Q: What chemical problem does this site pose for a binder?

A: The target, a cyclic nucleotide-binding domain-containing protein from Paenibacillus, offers strands and loops where greasy side chains lie among charged groups and exposed backbone. A binder has to cover the former without stranding the latter. All structures and binding effects here are computed estimates, which experiments would have to confirm.

Q: The target sequence is: MTHRWEAIFTKLQQISPIPEEEEQAFKRLVVYKSIAKNSHFIQEGEQADSIGICVSGLFRLYYTTPDGVEFNKSFCAKNDFIAAYSSLLENVPAYFSIQALMDSELMIIPFKDFQSLYDRHICWERLGRALIEQLYVKKRKVRARAAFSVR

The starting binder, a 73-residue minibinder, is: NEALDKIMEMMKLNMKLNALFQQLLLMAKKNGGKLSKDDIKRFKKVFDSAMERLVKAYEAVQKLEEEAEEEDQ

Modelled complex:
């Protein structure tokens, strides 16, 4: 448990330097949750309210067509952030599902609690900005591949 | 780490398979047709097999990492 926190926090430190006092504030807001294989962090159509970080295990992000066909959009592995960002940011139902592909463990923080950190220290705004930029780059890669394949 | 690189390659291949299937669906609709239920089942079988291989490979890598961490304790 302690080593899992250290690994995740080291990754966050590489994105945005975080003072010890802020580390403790973040640590007090997160909760650990086990998710069984095939269970969902969020299902398509639900309103997201939390951000997760994968402590162990593997997740997929997928959507379902009207014909019932599932398409995998991406995967989230150990130390990745797990979130339906469009649902959190736009206050709309999630457009895709996030499902555990094996027994998994998450660190979860309510999105409102994460946002409250912005008022504490600039490191959280830097972290939030970096994560959004990462999402933008990831979204462009998916769009570019789809456009290339459709031709 | 070579094992992690292979996991990343398997993830990329899974995404490529999804993109190809989406392309086939679009081409079928463009020509006024549909993929048959049998064709959809065949593609699903391919995708499920590729995903099962990915999950098994990832589980093996995760177990090795967990064992290494315990030994370093």

How do they meet?

A: The binder's first helix lies along target residues V69 to F75. Its second reaches target F75 and the loops bearing G57, L58, K78, L101 and M102. Each step mutates the binder and is compared with the parent sequence, the best design so far.

Q: Does N14M cost us anything in predicted binding?

A: Yes, a great deal. Binder N14, in the first helix, rests against target F75. Methionine might seem a natural partner for that ring, but the variant cannot be placed reliably on the target, so no new contacts explain the loss.

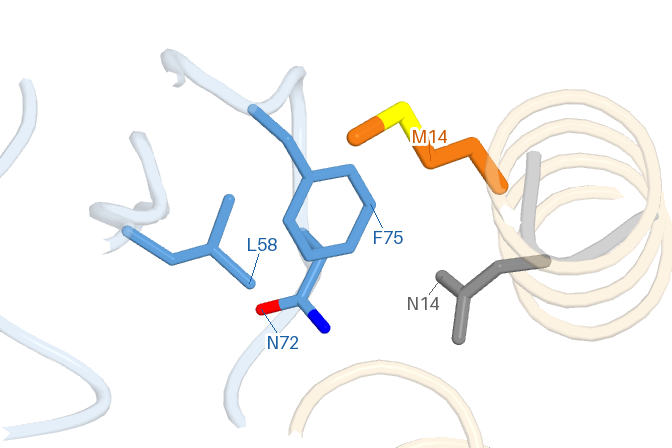
N14M near target L58, N72 and F75, with the old side chain gray, the new one orange and target residues blue. The close-ups each come from a single predicted structure, whose polar contacts are dashed; a bond that most other predictions lack is treated as absent in the text.

Q: Does M10R reduce predicted binding?

A: Yes, sharply. Binder M10, also in the first helix, has no consistent contact with the target, yet arginine there leaves the binding mode uncertain. The contacts do not say why.

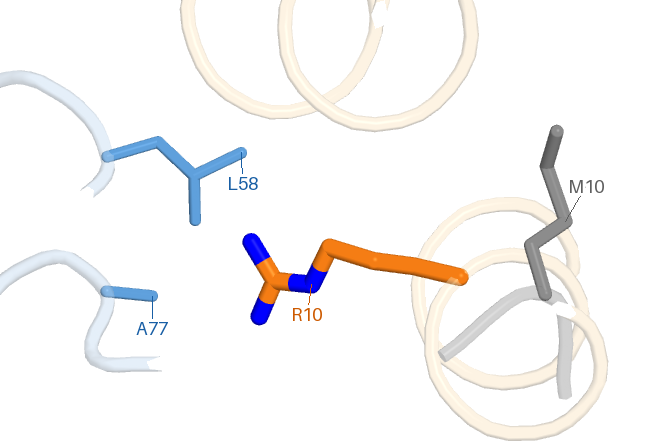
M10R, laid onto the parent's pose, near target L58 and A77.

Q: Is the M51R variant predicted to be the better binder?

A: No, it is predicted to be far worse. Binder M51, in the second helix, lies against target R60 and L101, and the variant finds no dependable placement. A positive charge beside another arginine and a leucine is plausibly a poor match.

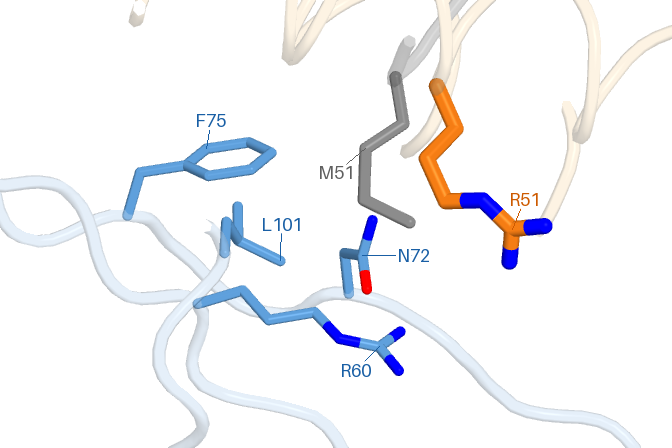
M51R, laid onto the parent's pose, near target R60, N72, F75 and L101.

Q: What happens to binding if we go with E59R?

A: It is predicted to get much weaker. Binder E59, further along the second helix, touches target M102. Arginine reverses the charge and adds length, but the resulting complex is too uncertain to show which matters.

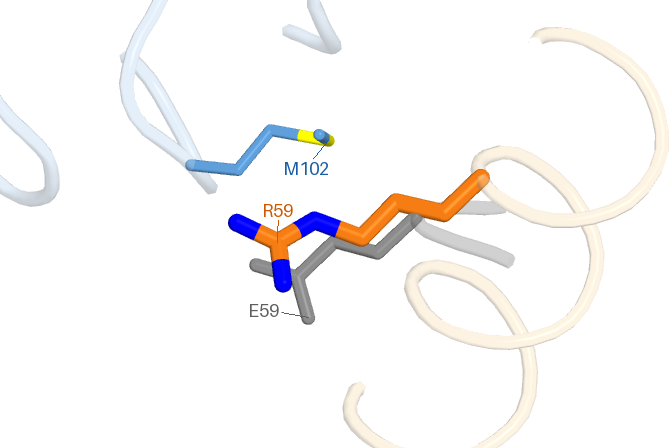
E59R beside target M102.

Q: My colleague thinks V55A binds more poorly than the parent sequence. Do the predictions agree?

A: Yes, by a wide margin. Binder V55, in the second helix, meets target L101, and with alanine no convincing arrangement emerges. Trimming the valine probably removes hydrophobic surface that this loop needs.

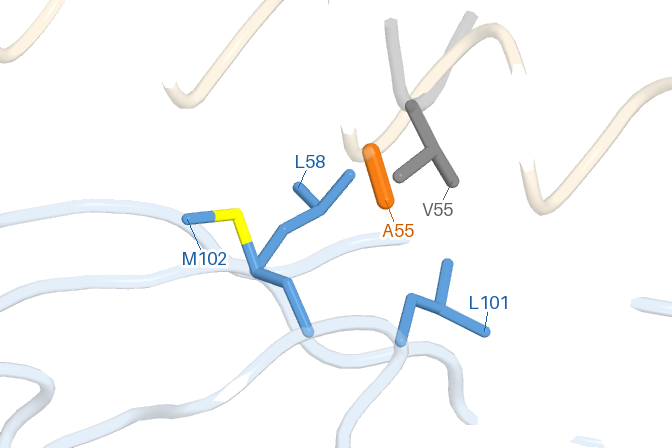
V55A near target L58, L101 and M102.

Q: Does F43Y cost us anything in binding?

A: No, it gains predicted binding and becomes the parent sequence. Binder F43, in the second helix, has no lasting target contact. Tyrosine sits against target V69 and hydrogen-bonds to the backbone of target E70, so the added hydroxyl may anchor the ring to the strand.

The binder also shifts. Its F21, I40 and F47 pick up target T65, V69 and N72 respectively, while its M11 and N14 leave target F75 and its M15 leaves target S74.

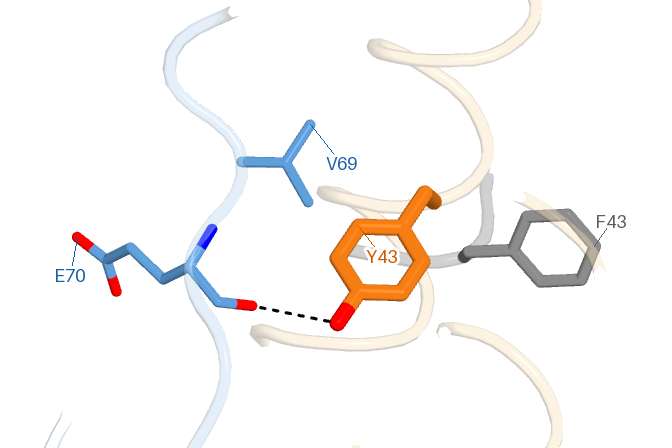
F43Y beside target V69 and E70.

Q: Does E59I reduce predicted binding?

A: Yes, it does. Isoleucine touches target M102 just as glutamate does. The binder moves: its M11 and N14 regain target F75 and its N14 hydrogen-bonds to target N72, but its F21 loses target T65. Both isoleucine and arginine remove the negative charge, so that charge may matter, although no charged partner is evident.

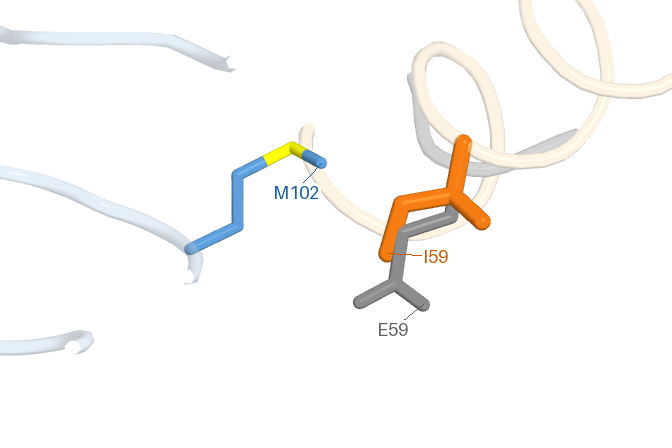
E59I beside target M102.

Q: Is the E69Y variant predicted to be the better binder?

A: No, it is comparable, and the parent sequence stays. Binder E69, late in the second helix, forms a salt bridge with target K78 in the starting design but only grazes it in this parent. Tyrosine lies against target H3 instead, and binder N14 regains target F75. This looks like an even trade at the rim of the interface.

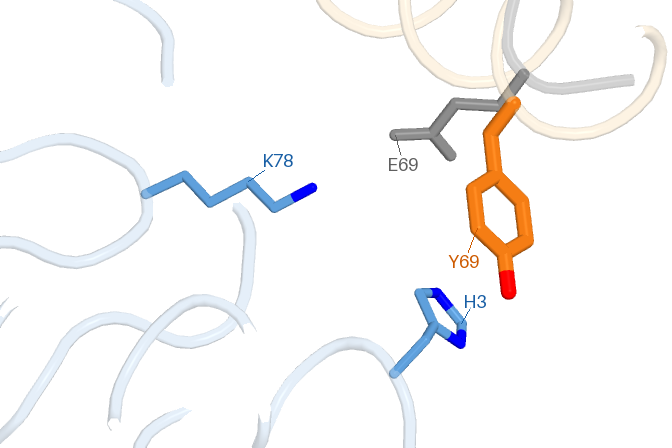
E69Y with target H3 and K78.

Q: What happens to binding with L54M?

A: The prediction is roughly unchanged, so the mutation is not kept. At this second-helix position, leucine and methionine both lean on target F75, and binder F47 adds a contact with target E70. Either of these similarly sized nonpolar side chains seems able to cover the ring.

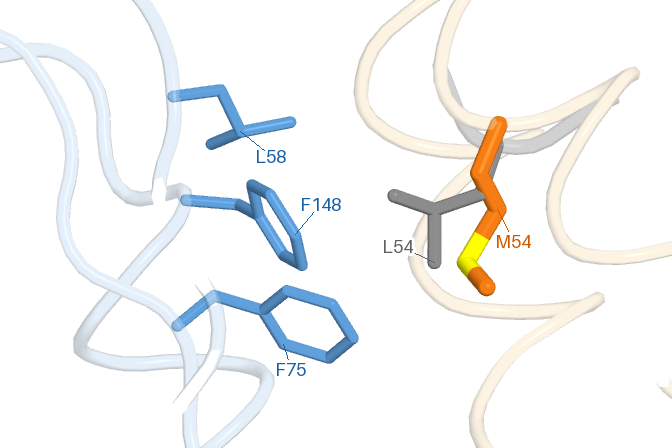
L54M near target L58, F75 and F148.

Q: Is my colleague right to expect L35Y to bind more poorly than the parent sequence?

A: No, predicted binding is comparable, and leucine stays. Binder L35, in the loop between the helices, only brushes target D67 and V69. Tyrosine makes fuller contact with D67, the binder shifts, and its F47 reaches target E70, all without a clear benefit.

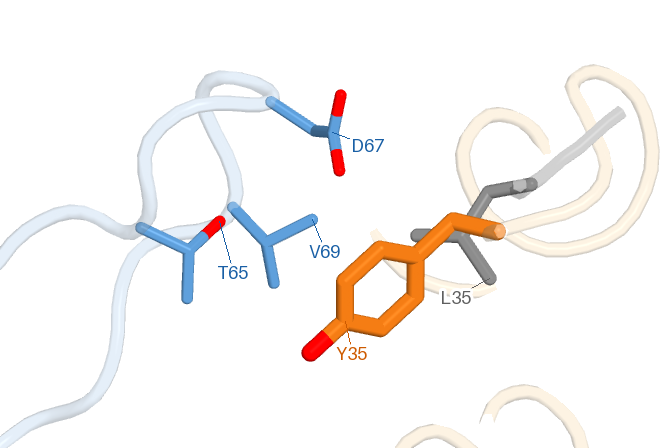
L35Y near target T65, D67 and V69.

Q: Does L35P cost us anything in binding?

A: No, it is predicted to gain, and it joins F43Y in the parent sequence. Proline turns the same faint contact into a closer fit against target D67, and neighboring binder K34 now touches D67 too. Since tyrosine also reaches that residue, contact alone is an unlikely explanation. Proline restricts the backbone and may hold the loop in a suitable shape.

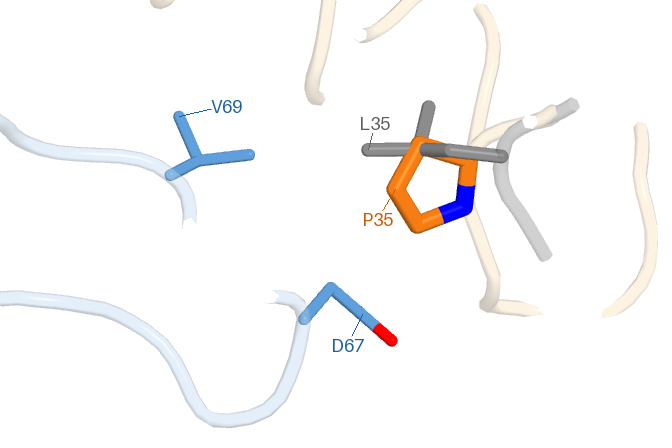
L35P beside target D67 and V69.

Q: Does M51L reduce predicted binding?

A: Yes, greatly. In this parent, binder M51 contacts target L101, whereas leucine contacts target R60, F75 and L101. Touching more residues need not mean fitting better. Methionine's slim, flexible chain may suit a space that branched leucine fills awkwardly.

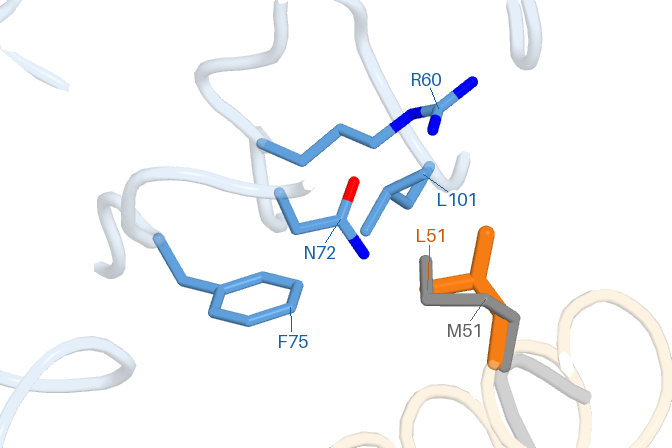
M51L among target R60, N72, F75 and L101.

Q: On the current parent, is the N14M variant predicted to be the better binder?

A: No, it is predicted to be worse. Binder N14 now just skims target F75, and methionine does little more, grazing target N72 and F75. The binder repositions: its M11 gains target F75, and its N18 meets target F71 and hydrogen-bonds to the N72 backbone. Meanwhile binder F21, L24 and K34 lose target T65, V69 and D67 respectively. Methionine loses on both backgrounds, perhaps because the longer side chain disturbs how the helix sits.

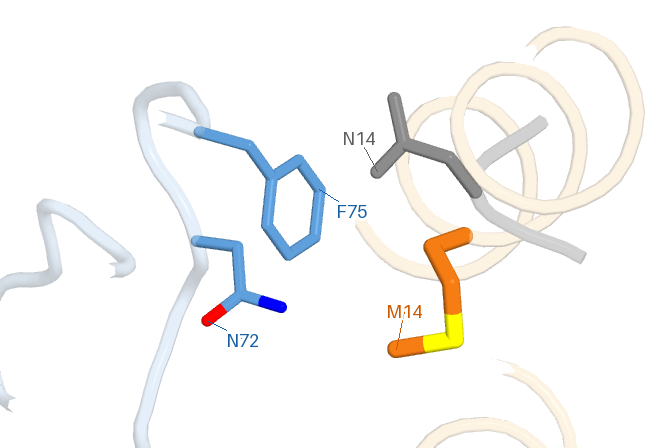
N14M beside target N72 and F75.

Q: What happens to binding if we go with Y58S?

A: It is predicted to weaken. Binder Y58, in the second helix, nestles among target G57, L58, A77 and M102 and hydrogen-bonds to the G57 backbone. Serine keeps only the contact with target L58, though binder N14 regains target F75. Its hydroxyl presumably falls short without the ring to span the gap and cover those loops.

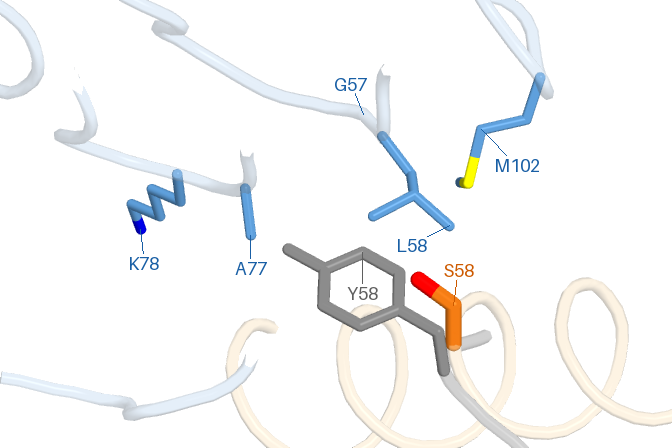
Y58S among target G57, L58, A77, K78 and M102.

Q: My colleague expects F21M to bind more poorly than the parent sequence. Is that so?

A: Yes, far more poorly in the prediction. Binder F21, in the first helix, covers target T65, V69 and F71, and methionine retains V69 and F71. The binder slides, bringing its M11 and N14 onto target F75 and its N18 onto target F71. However, its L24 leaves target V69, and its K34 and P35 leave target D67. Losing that hold around the loop may account for the drop.

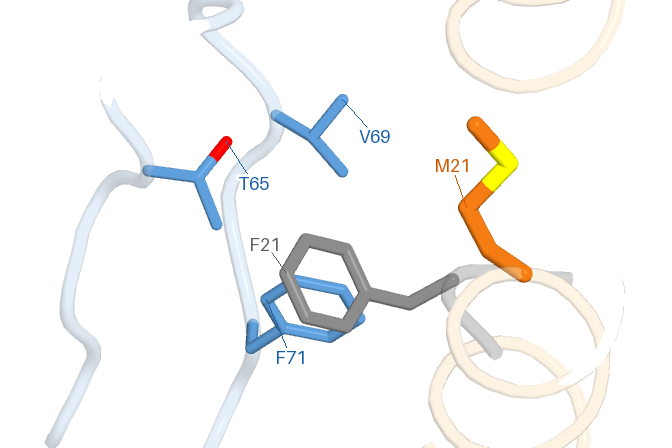
F21M near target T65, V69 and F71.

Q: Does F21K cost us anything in binding?

A: No, predicted binding improves, and K21 enters the parent sequence. Lysine gives up the ring's contacts with target T65 and V69, but stays against target F71 and hydrogen-bonds to target Y63. Binder L24 and L25 also settle onto F71, and binder N14 onto target F75. Methionine is flexible too, so the likely advantage is lysine's amine, which adds a polar link while its carbon chain still covers the target's ring.

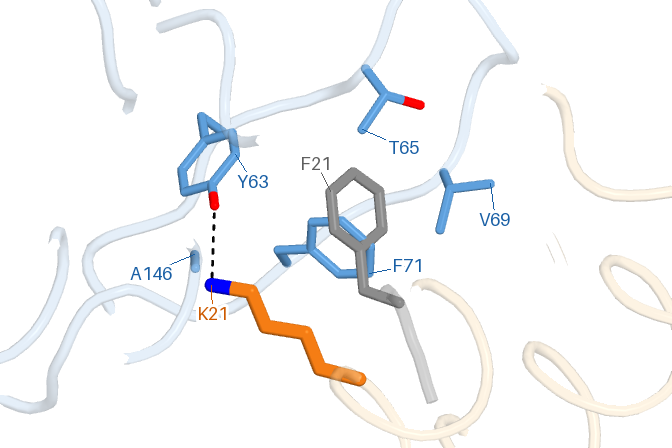
F21K near target Y63, T65, V69, F71 and A146.

Q: With K21 in place, does M51L reduce predicted binding?

A: Yes, it does. Binder M51 now touches target F75 and L101, and leucine adds target R60. Elsewhere, binder N14 loses F75, and binder E69 loses the salt bridge to target K78 that it has in this parent. The penalty is smaller than before, but again suggests that shape matters here as well as hydrophobicity.

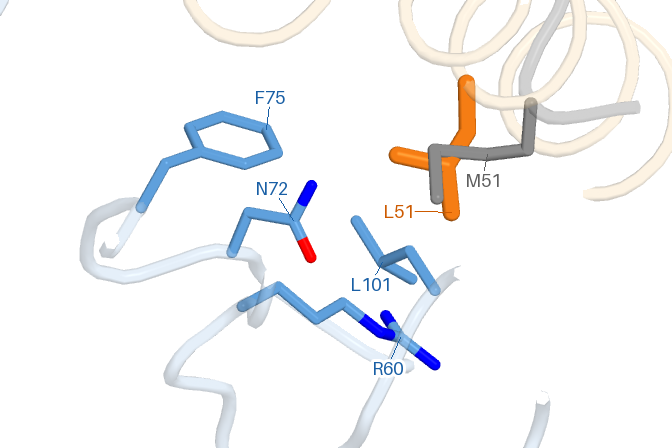
M51L on the K21 parent, among target R60, N72, F75 and L101.

Q: Is the F47Q variant predicted to be the better binder?

A: No, it is predicted to be worse. Binder F47, in the second helix, rests on target N72. Glutamine trades that for a hydrogen bond to the backbone of target E70, and binder M51 gains target R60. The bond apparently does not repay the loss of the aromatic surface.

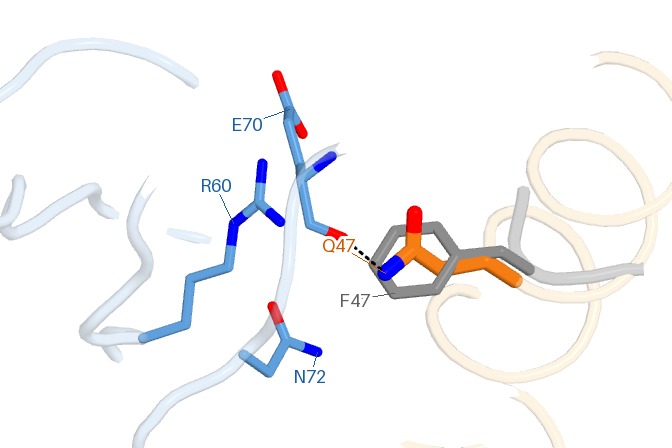
F47Q near target R60, E70 and N72.

Q: Which design comes out best overall?

A: The one carrying F21K, L35P and F43Y. It is predicted to bind far better than the start, with a confidently modelled interface.

Its sequence is: NEALDKIMEMMKLNMKLNALKQQLLLMAKKNGGKPSKDDIKRYKKVFDSAMERLVKAYEAVQKLEEEAEEEDQ

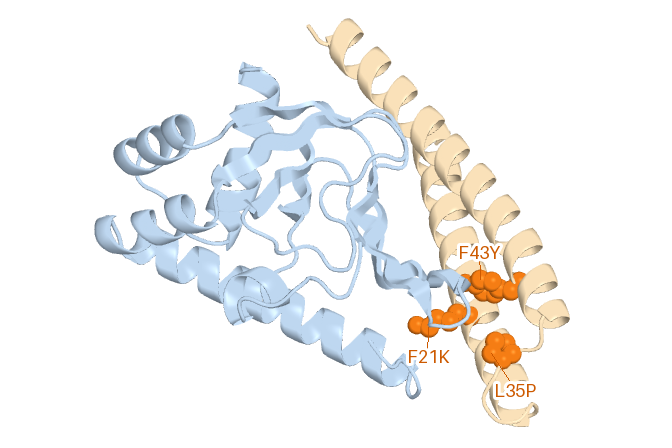
The final complex, with the target pale blue, the binder pale orange and the side chains that differ from the start as orange spheres.

Q: So what does this target want from a binder?

A: The predictions favor nonpolar cover combined with well-placed polar tips. Along the target's strands, binder Y43 covers V69 and F71 while bonding to the E70 backbone, and binder K21 covers F71 while bonding to Y63. Binder L24, L25 and I40 surround these, though they are not themselves varied. Phenylalanine is preferred at binder 47, over target N72, and proline at binder 35, beside target D67.

Around target F75, L101 and M102, the predictions favor methionine at binder 51, valine at 55 and tyrosine at 58, with asparagine retained at 14 and glutamate at 59. Binder 54 accepts leucine or methionine, and binder 69 glutamate or tyrosine.

They argue against shrinking binder 55 or 58, placing arginine at 10, 51 or 59, and making the seemingly mild swaps M51L and F21M. Extra grease at binder 14 or 59 is also disfavored, as is giving up the ring at 47 for a hydrogen bond.